Interviewer: The starting design is a nanobody: QVQLVESGGGLVQAGDSLRLACAASGIDFSMYIMGWFRQAPGKEREYIARIFGSSRPAYYADSVKGRYTISRDNAKNTAYLQMNSLKPEDTANYYCAAQFFLKFDGSPEDYQYWGQGTQVTVSS

Its target is a DUF2255 family protein from Actinomycetes: MPMAAWNEEELARIDAADEVTLESERLDGSLRVPVPMWAVSAGGRAYVRAINGRISPWFRGVQSRNQGRVTATGFGTDVAFHDAEPAEQALVDDAYRAKYGHHDHLGMVLTEQARQATLRLTPR

Predicted complex (target, then binder):
Amino acid sequence: MPMAAWNEEELARIDAADEVTLESERLDGSLRVPVPMWAVSAGGRAYVRAINGRISPWFRGVQSRNQGRVTATGFGTDVAFHDAEPAEQALVDDAYRAKYGHHDHLGMVLTEQARQATLRLTPR
Amino acid sequence: QVQLVESGGGLVQAGDSLRLACAASGIDFSMYIMGWFRQAPGKEREYIARIFGSSRPAYYADSVKGRYTISRDNAKNTAYLQMNSLKPEDTANYYCAAQFFLKFDGSPEDYQYWGQGTQVTVSS
């Protein structure tokens, strides 16, 4: 079976966006409240983090079905969510530093709490 | 020091329009979700609308949907609330609020900073 992967244009739009909006699906498929967040790409993959960790309401909402929608200016797509593995964290950290290194708030996404709440997004 | 200053309130007649402004200082404005709330005497504070930073999605409470429009001008560090077709029940003290978008977790009532309010009175 072909694996779901981002094409270069999609990743470029994610990288160009200062923020994305995430909506997770409830069990019945309806979308939860939209949440704005930072997003990065690394190694041909896309990632988000919850700065409040795995207990964050939006992160817990994702975990119920692991499906939803991600939107940025001029771009929106349905996604599946996956917990990022520990081995991915250094690459994801570097992507946040590269994209958002000029922000005073960068440190909020580089905590152990945020790393433990890292999601890899796949298109569907 | 963060300050949010509302302006544009006043006395109007039912059916009239009014435009409120919220001038923000001391924050990196584009990084903040801006919200509007109102509180009538003897009632709990009511959420009205919010607008995300650079992506600009706007969201509204059902009580005002279709009559109010929230907007922002990031170059002027100012959020606006256009209120049309005003009713006596819209009489309240109107507050703007600001929340750093990375801390927003789907709870539209929790804002870090608050203005002091501007009074809107709608006579019949």
């Amino acid at each position: 079976m072909p694996m779901a992967a981002w094409n270069e244009e999609e990743l470029a739009r994610i990288d160009a966006a200062d923020e994305v909006t995430l909506e997770s699906e409830r069990l019945d498929g309806s979308l939860r409240v939209p949440v704005p967040m930072w997003a990065v790409s690394a190694g041909g993959r896309a990632y988000v983090r919850a700065i409040n960790g795995r207990i964050s309401p939006w992160f817990r909402g994702v975990q119920s079905r692991n499906q939803g929608r991600v939107t940025a200016t001029g771009f929106g797509t349905d996604v599946a969510f996956h917990d990022a593995e520990p081995a991915e964290q250094a690459l994801v950290d570097d992507a946040y530093r590269a994209k958002y290194g000029h922000h005073d708030h960068l440190g909020m996404v580089l905590t152990e709490q945020a790393r433990q709440a890292t999601l890899r997004l796949t298109p569907r | 020091q963060v300050q949010l200053v509302e302006s544009g309130g006043g006395l109007v007649q039912a059916g009239d329009s009014l435009r409120l402004a919220c001038a923000a200082s001391g924050i990196d404005f584009s990084m903040y979700i801006m919200g509007w709330f109102r509180q009538a005497p003897g009632k709990e504070r009511e959420y009205i609308a919010r607008i995300f930073g650079s992506s600009r999605p706007a969201y509204y409470a059902d009580s005002v949907k279709g009559r109010y429009t929230i907007s922002r001008d990031n170059a002027k560090n100012t959020a606006y609330l256009q209120m049309n077709s005003l009713k006596p029940e819209d009489t309240a003290n109107y507050y703007c609020a600001a929340q750093f978008f990375l801390k927003f977790d789907g709870s539209p009532e929790d804002y870090q900073y608050w203005g002091q309010g501007t009074q809107v009175t709608v006579s019949s």

How does the nanobody sit?

Designer: Mostly on hydrophobic side chains. Numbering each chain sequentially, binder I33 in CDR1, F52 and Y59 in CDR2, and F104 in CDR3 cover the target's P34 to P36 stretch. Binder F101 and L102 meet target W38, while binder M31 and F100 lie against the patch formed by target H103, H105 and M108. All structures and binding outcomes here are computed predictions, not measurements.

Interviewer: What happens with F100W/F104L?

Designer: F100 rests on target H105 and M108, both helical, and F104 on the strand residues V35 and P36. The mutant comes out far behind in the prediction, with no reliable placement. Tryptophan may be too bulky, or leucine may cover too little.

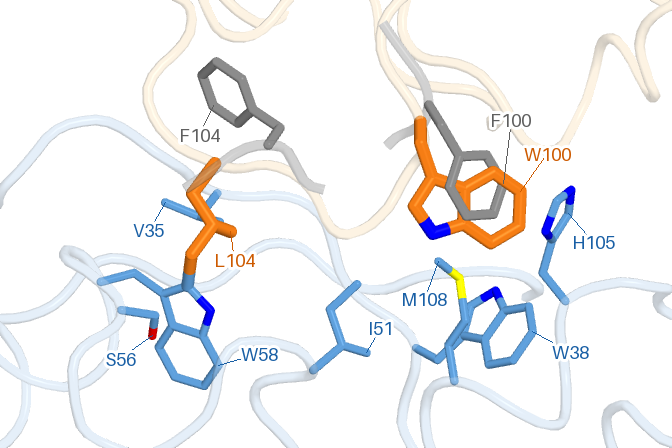
F100W/F104L near target V35, H105 and M108, with old side chains gray, new ones orange and target residues blue. Only one of the repeated predictions is pictured each time, with dashes for its possible hydrogen bonds; a bond that most other predictions lack is treated as absent in the text.

Interviewer: And F52V/F100H?

Designer: F52 covers target P34 and P36, and F100 the helical patch. This pair also falls far behind, and the model cannot settle on a complex. Valine gives up an aromatic face suited to prolines, and histidine is more polar than phenylalanine, so either could be responsible.

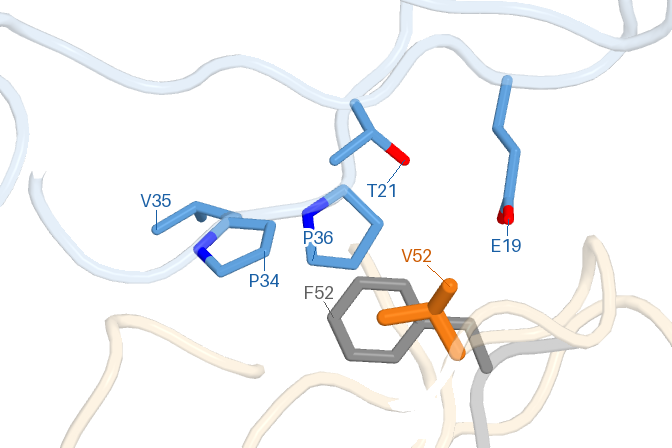
F52V beside target P34, V35 and P36.

Interviewer: What about I33V/F104L?

Designer: Both original residues touch target P36, and F104 also meets V35. The prediction puts this mutant behind the start. V33 only grazes the proline, while L104 keeps it but loses V35. Hydrogen bonds appear to target T21 and N52, but apparently do not repay the thinner packing.

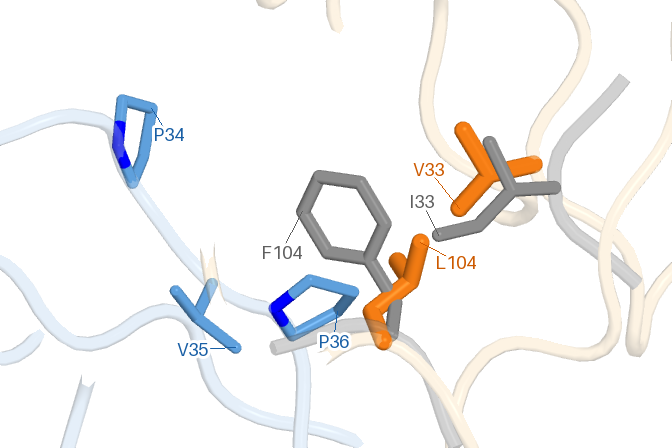
I33V/F104L around target P34, V35 and P36.

Interviewer: How does K103S/S107D fare?

Designer: K103 brushes target I51, N52 and M108, and S107 has no lasting contact. It comes out ahead in the prediction and becomes the running best. S103 still skims I51 and N52, and D107 finds no steady partner. Elsewhere, binder M31 shifts from target H103 to H105, and the backbone of binder G53 hydrogen-bonds to target E19. The loops may seat better, though neither mutation can be credited alone.

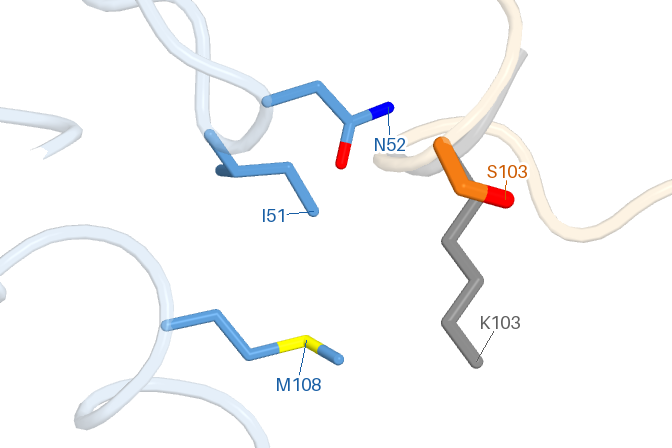
K103S near target I51, N52 and M108.

Interviewer: With that pair carried forward, what does M31V do?

Designer: M31 now lies against target W38 and H105. The mutant lands far behind the running best. Valine makes only glancing contact with target H103 and H105, probably because its short, branched side chain lacks methionine's reach.

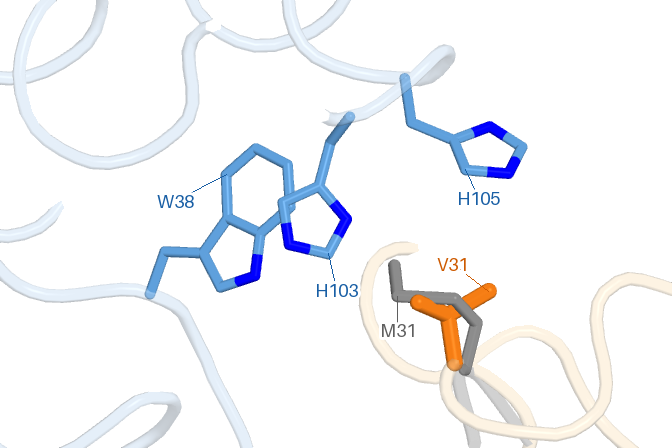
M31V with target W38, H103 and H105.

Interviewer: And I33W/G53Y?

Designer: I33 sits on target P36, and G53 has that backbone bond to E19. This one comes out far behind, without a dependable binding arrangement. Two large rings plausibly crowd a closely fitting surface.

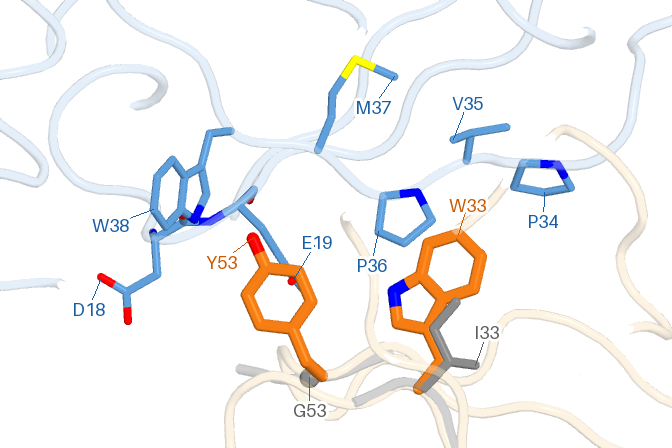
I33W/G53Y laid onto the earlier design's pose, near target E19 and P36.

Interviewer: What comes of R50S/D105L?

Designer: R50 lightly touches target V33 and P34, while D105 hydrogen-bonds to target N52 and leans on target P57. In the prediction, the mutant is far behind. S50 has no steady contact, and L105 merely brushes target V35, P57 and W58. Leucine's side chain cannot hydrogen-bond, which may contribute, as may contacts lost at binder M31, F52 and G53.

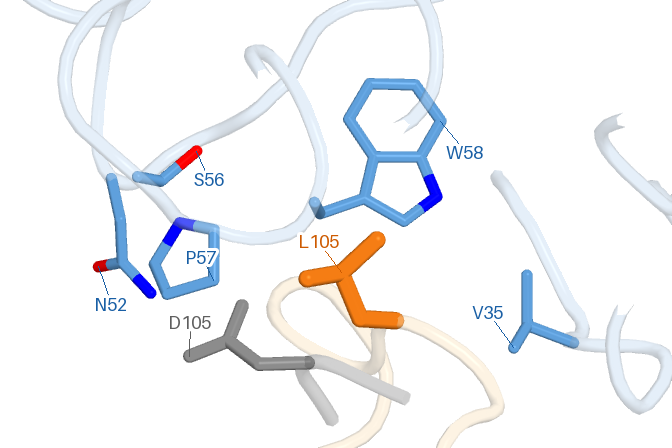
D105L among target N52, P57 and W58.

Interviewer: What about R50Y/D105N at the same positions?

Designer: Starting from those same contacts, it comes out behind, though less severely. Y50 and N105 hydrogen-bond to the target backbone at P34 and W58, respectively. However, the bond to target N52 goes, and binder F52 and Y59 both leave P34. The new bonds seem not to make up for those losses.

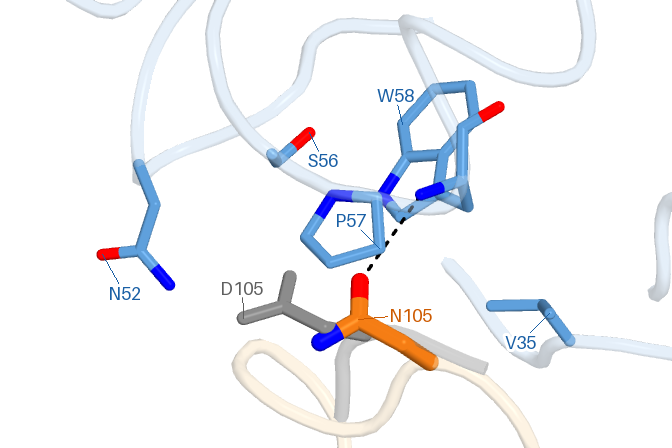
D105N with target N52, P57 and W58.

Interviewer: How about F101M/Q112N?

Designer: F101 spans target E19, P36, M37 and W38, whereas Q112 has no regular partner. The mutant comes out ahead in the prediction, so both mutations join the running best. M101 touches the same residues, and N112 still makes no lasting contact. Flexible methionine might fit more comfortably, but the contacts neither explain the gain nor separate the mutations.

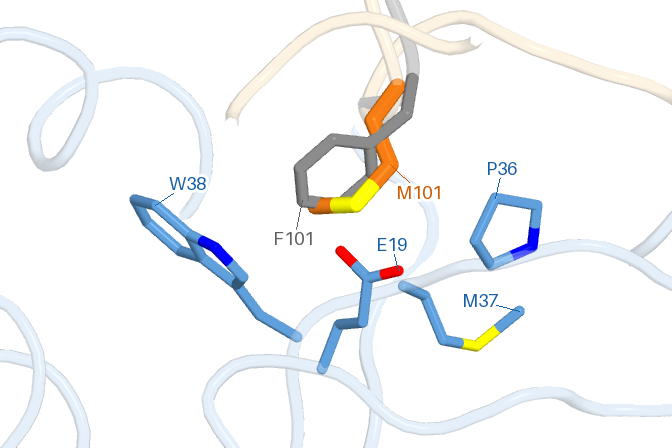
F101M against target E19, P36, M37 and W38.

Interviewer: Where does G53R/F100I land?

Designer: G53 now just skims target E19, and F100 remains on H105 and M108. It lands far behind, with no trustworthy complex. Arginine might have no room despite the nearby negative charge, and isoleucine lacks phenylalanine's flat face.

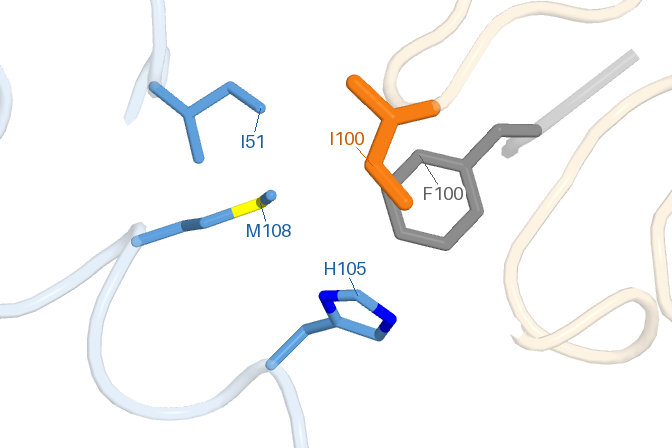
F100I near target I51, H105 and M108.

Interviewer: And F52Y?

Designer: F52 lies across target P34 and P36. The prediction comes out about level, so phenylalanine stays. Y52 keeps P36 and trades P34 for target T21, while binder R56 gains a salt bridge to target E19. Retaining the aromatic ring probably makes the swap tolerable.

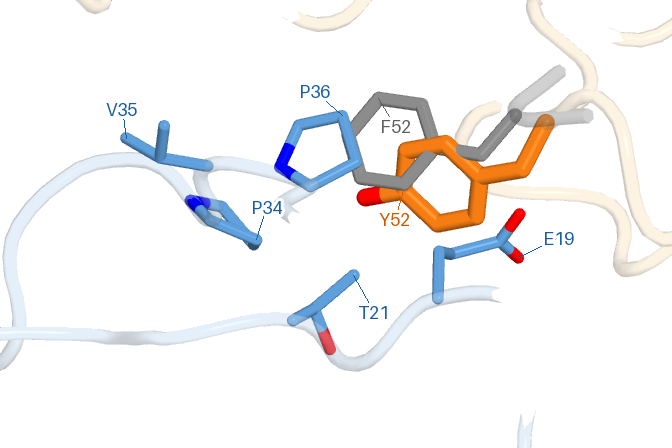
F52Y beside target T21, P34 and P36.

Interviewer: What does M31L do?

Designer: In the running best, M31 rests on target W38. This mutant is also roughly level and is not kept. Leucine reaches target W38, H103 and H105, and binder D28 hydrogen-bonds to H103. Set beside valine, this suggests that the position needs sufficient hydrophobic reach.

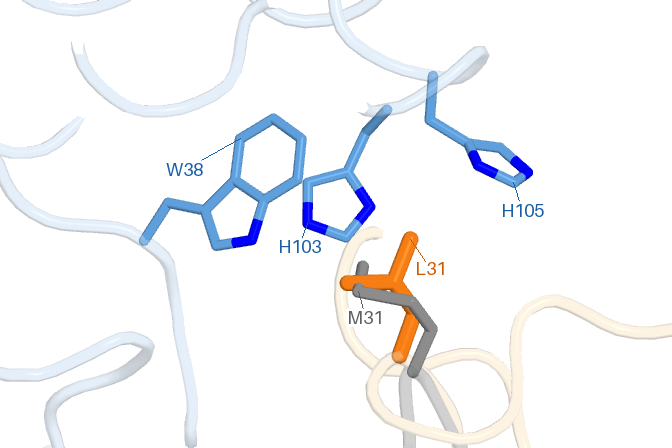
M31L with target W38, H103 and H105.

Interviewer: How does I33S/F100L compare?

Designer: I33 contacts target P36, and F100 contacts H105 and M108. The prediction leaves it far behind and finds no convincing placement. Shrinking both side chains likely strips packing from two patches at once.

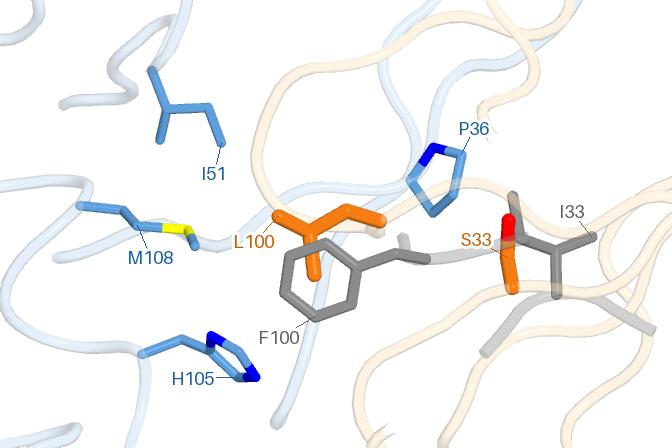
I33S/F100L near target P36, H105 and M108.

Interviewer: What about P57Q in the binder's CDR2?

Designer: That proline only grazes target T21. The mutant comes out ahead and becomes the running best. Q57 touches T21 just as lightly, but the backbone of binder S54 gains a hydrogen bond to target E19. Removing proline's constraint may let the loop settle closer to that acidic residue.

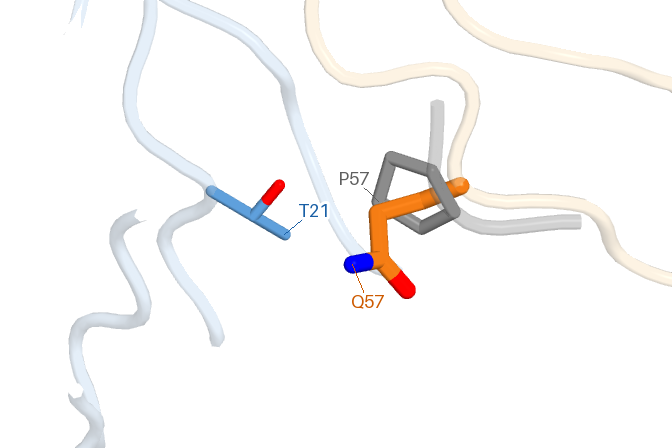
Binder P57Q beside target T21.

Interviewer: And S54D/L102I?

Designer: S54 now hydrogen-bonds to target D18 and E19, and L102 nestles against target W38 and I51. The pair comes out far behind in the prediction, its placement uncertain. Aspartate could repel the acidic loop, and isoleucine's branching could fit poorly.

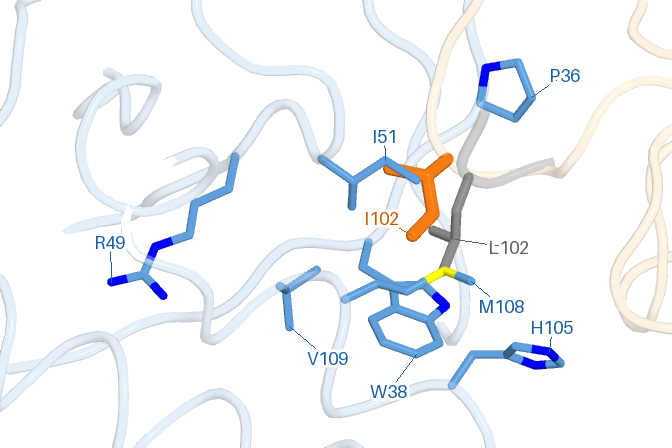
L102I near target W38 and I51.

Interviewer: What happens with F100D/L102K?

Designer: F100 sits on target H105 and M108, and L102 on W38 and I51. This mutant falls far behind, with no credible docked structure. Burying charges against largely nonpolar surfaces is probably costly.

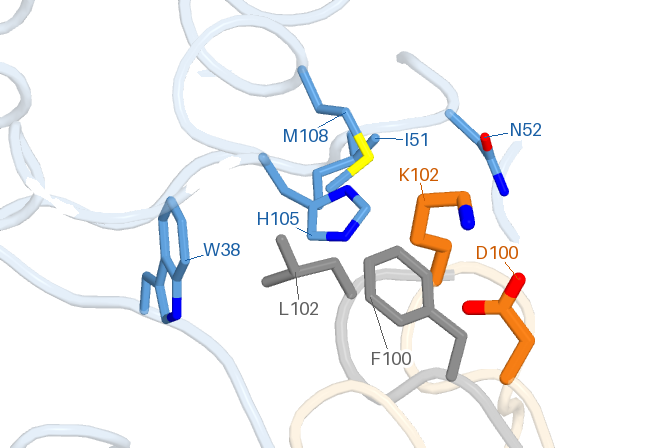
F100D/L102K among target W38, I51, H105 and M108.

Interviewer: Which design is best overall?

Designer: The one carrying P57Q/F101M/K103S/S107D/Q112N, which comes out far ahead of the start in the prediction: QVQLVESGGGLVQAGDSLRLACAASGIDFSMYIMGWFRQAPGKEREYIARIFGSSRQAYYADSVKGRYTISRDNAKNTAYLQMNSLKPEDTANYYCAAQFMLSFDGDPEDYNYWGQGTQVTVSS

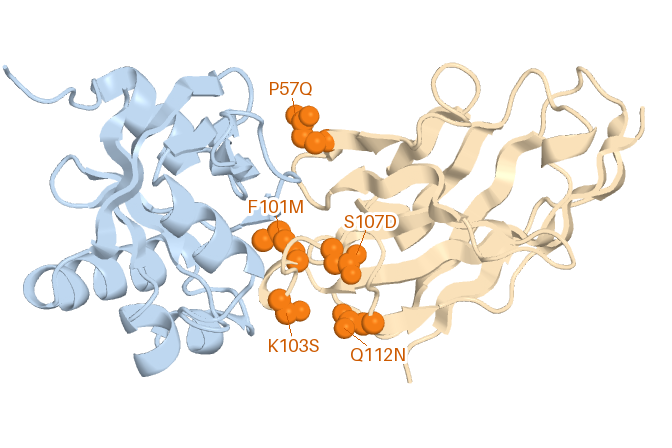
The whole final complex, with the target pale blue, the binder pale orange and side chains that differ from the start as orange spheres.

Interviewer: What does this target want from a binder?

Designer: The predictions favor a hydrophobic center with polar edges. Binder I33, F52, Y59 and F104 cover target P34 to P36, and either phenylalanine or tyrosine serves at 52. Binder M101 and L102 meet target W38, and position 31 suits methionine or leucine over valine. Binder F100 appears central, since every mutant replacing it falls far behind, although each carries a second mutation.

At the edges, the favored design has small hydrogen-bonding residues, binder S54 and S55, facing the target's acidic D18 and E19 loop, with glutamine preferred to proline at binder 57. Binder D105 bonds to target N52 and the W58 backbone. Positions with little direct contact deserve attention too, as they hold most of the retained mutations.

The predictions argue against shrinking or charging the hydrophobic center, crowding binder positions 33 and 53, placing acid beside acid, or trading established packing for new hydrogen bonds, though these warnings rest mostly on paired mutations.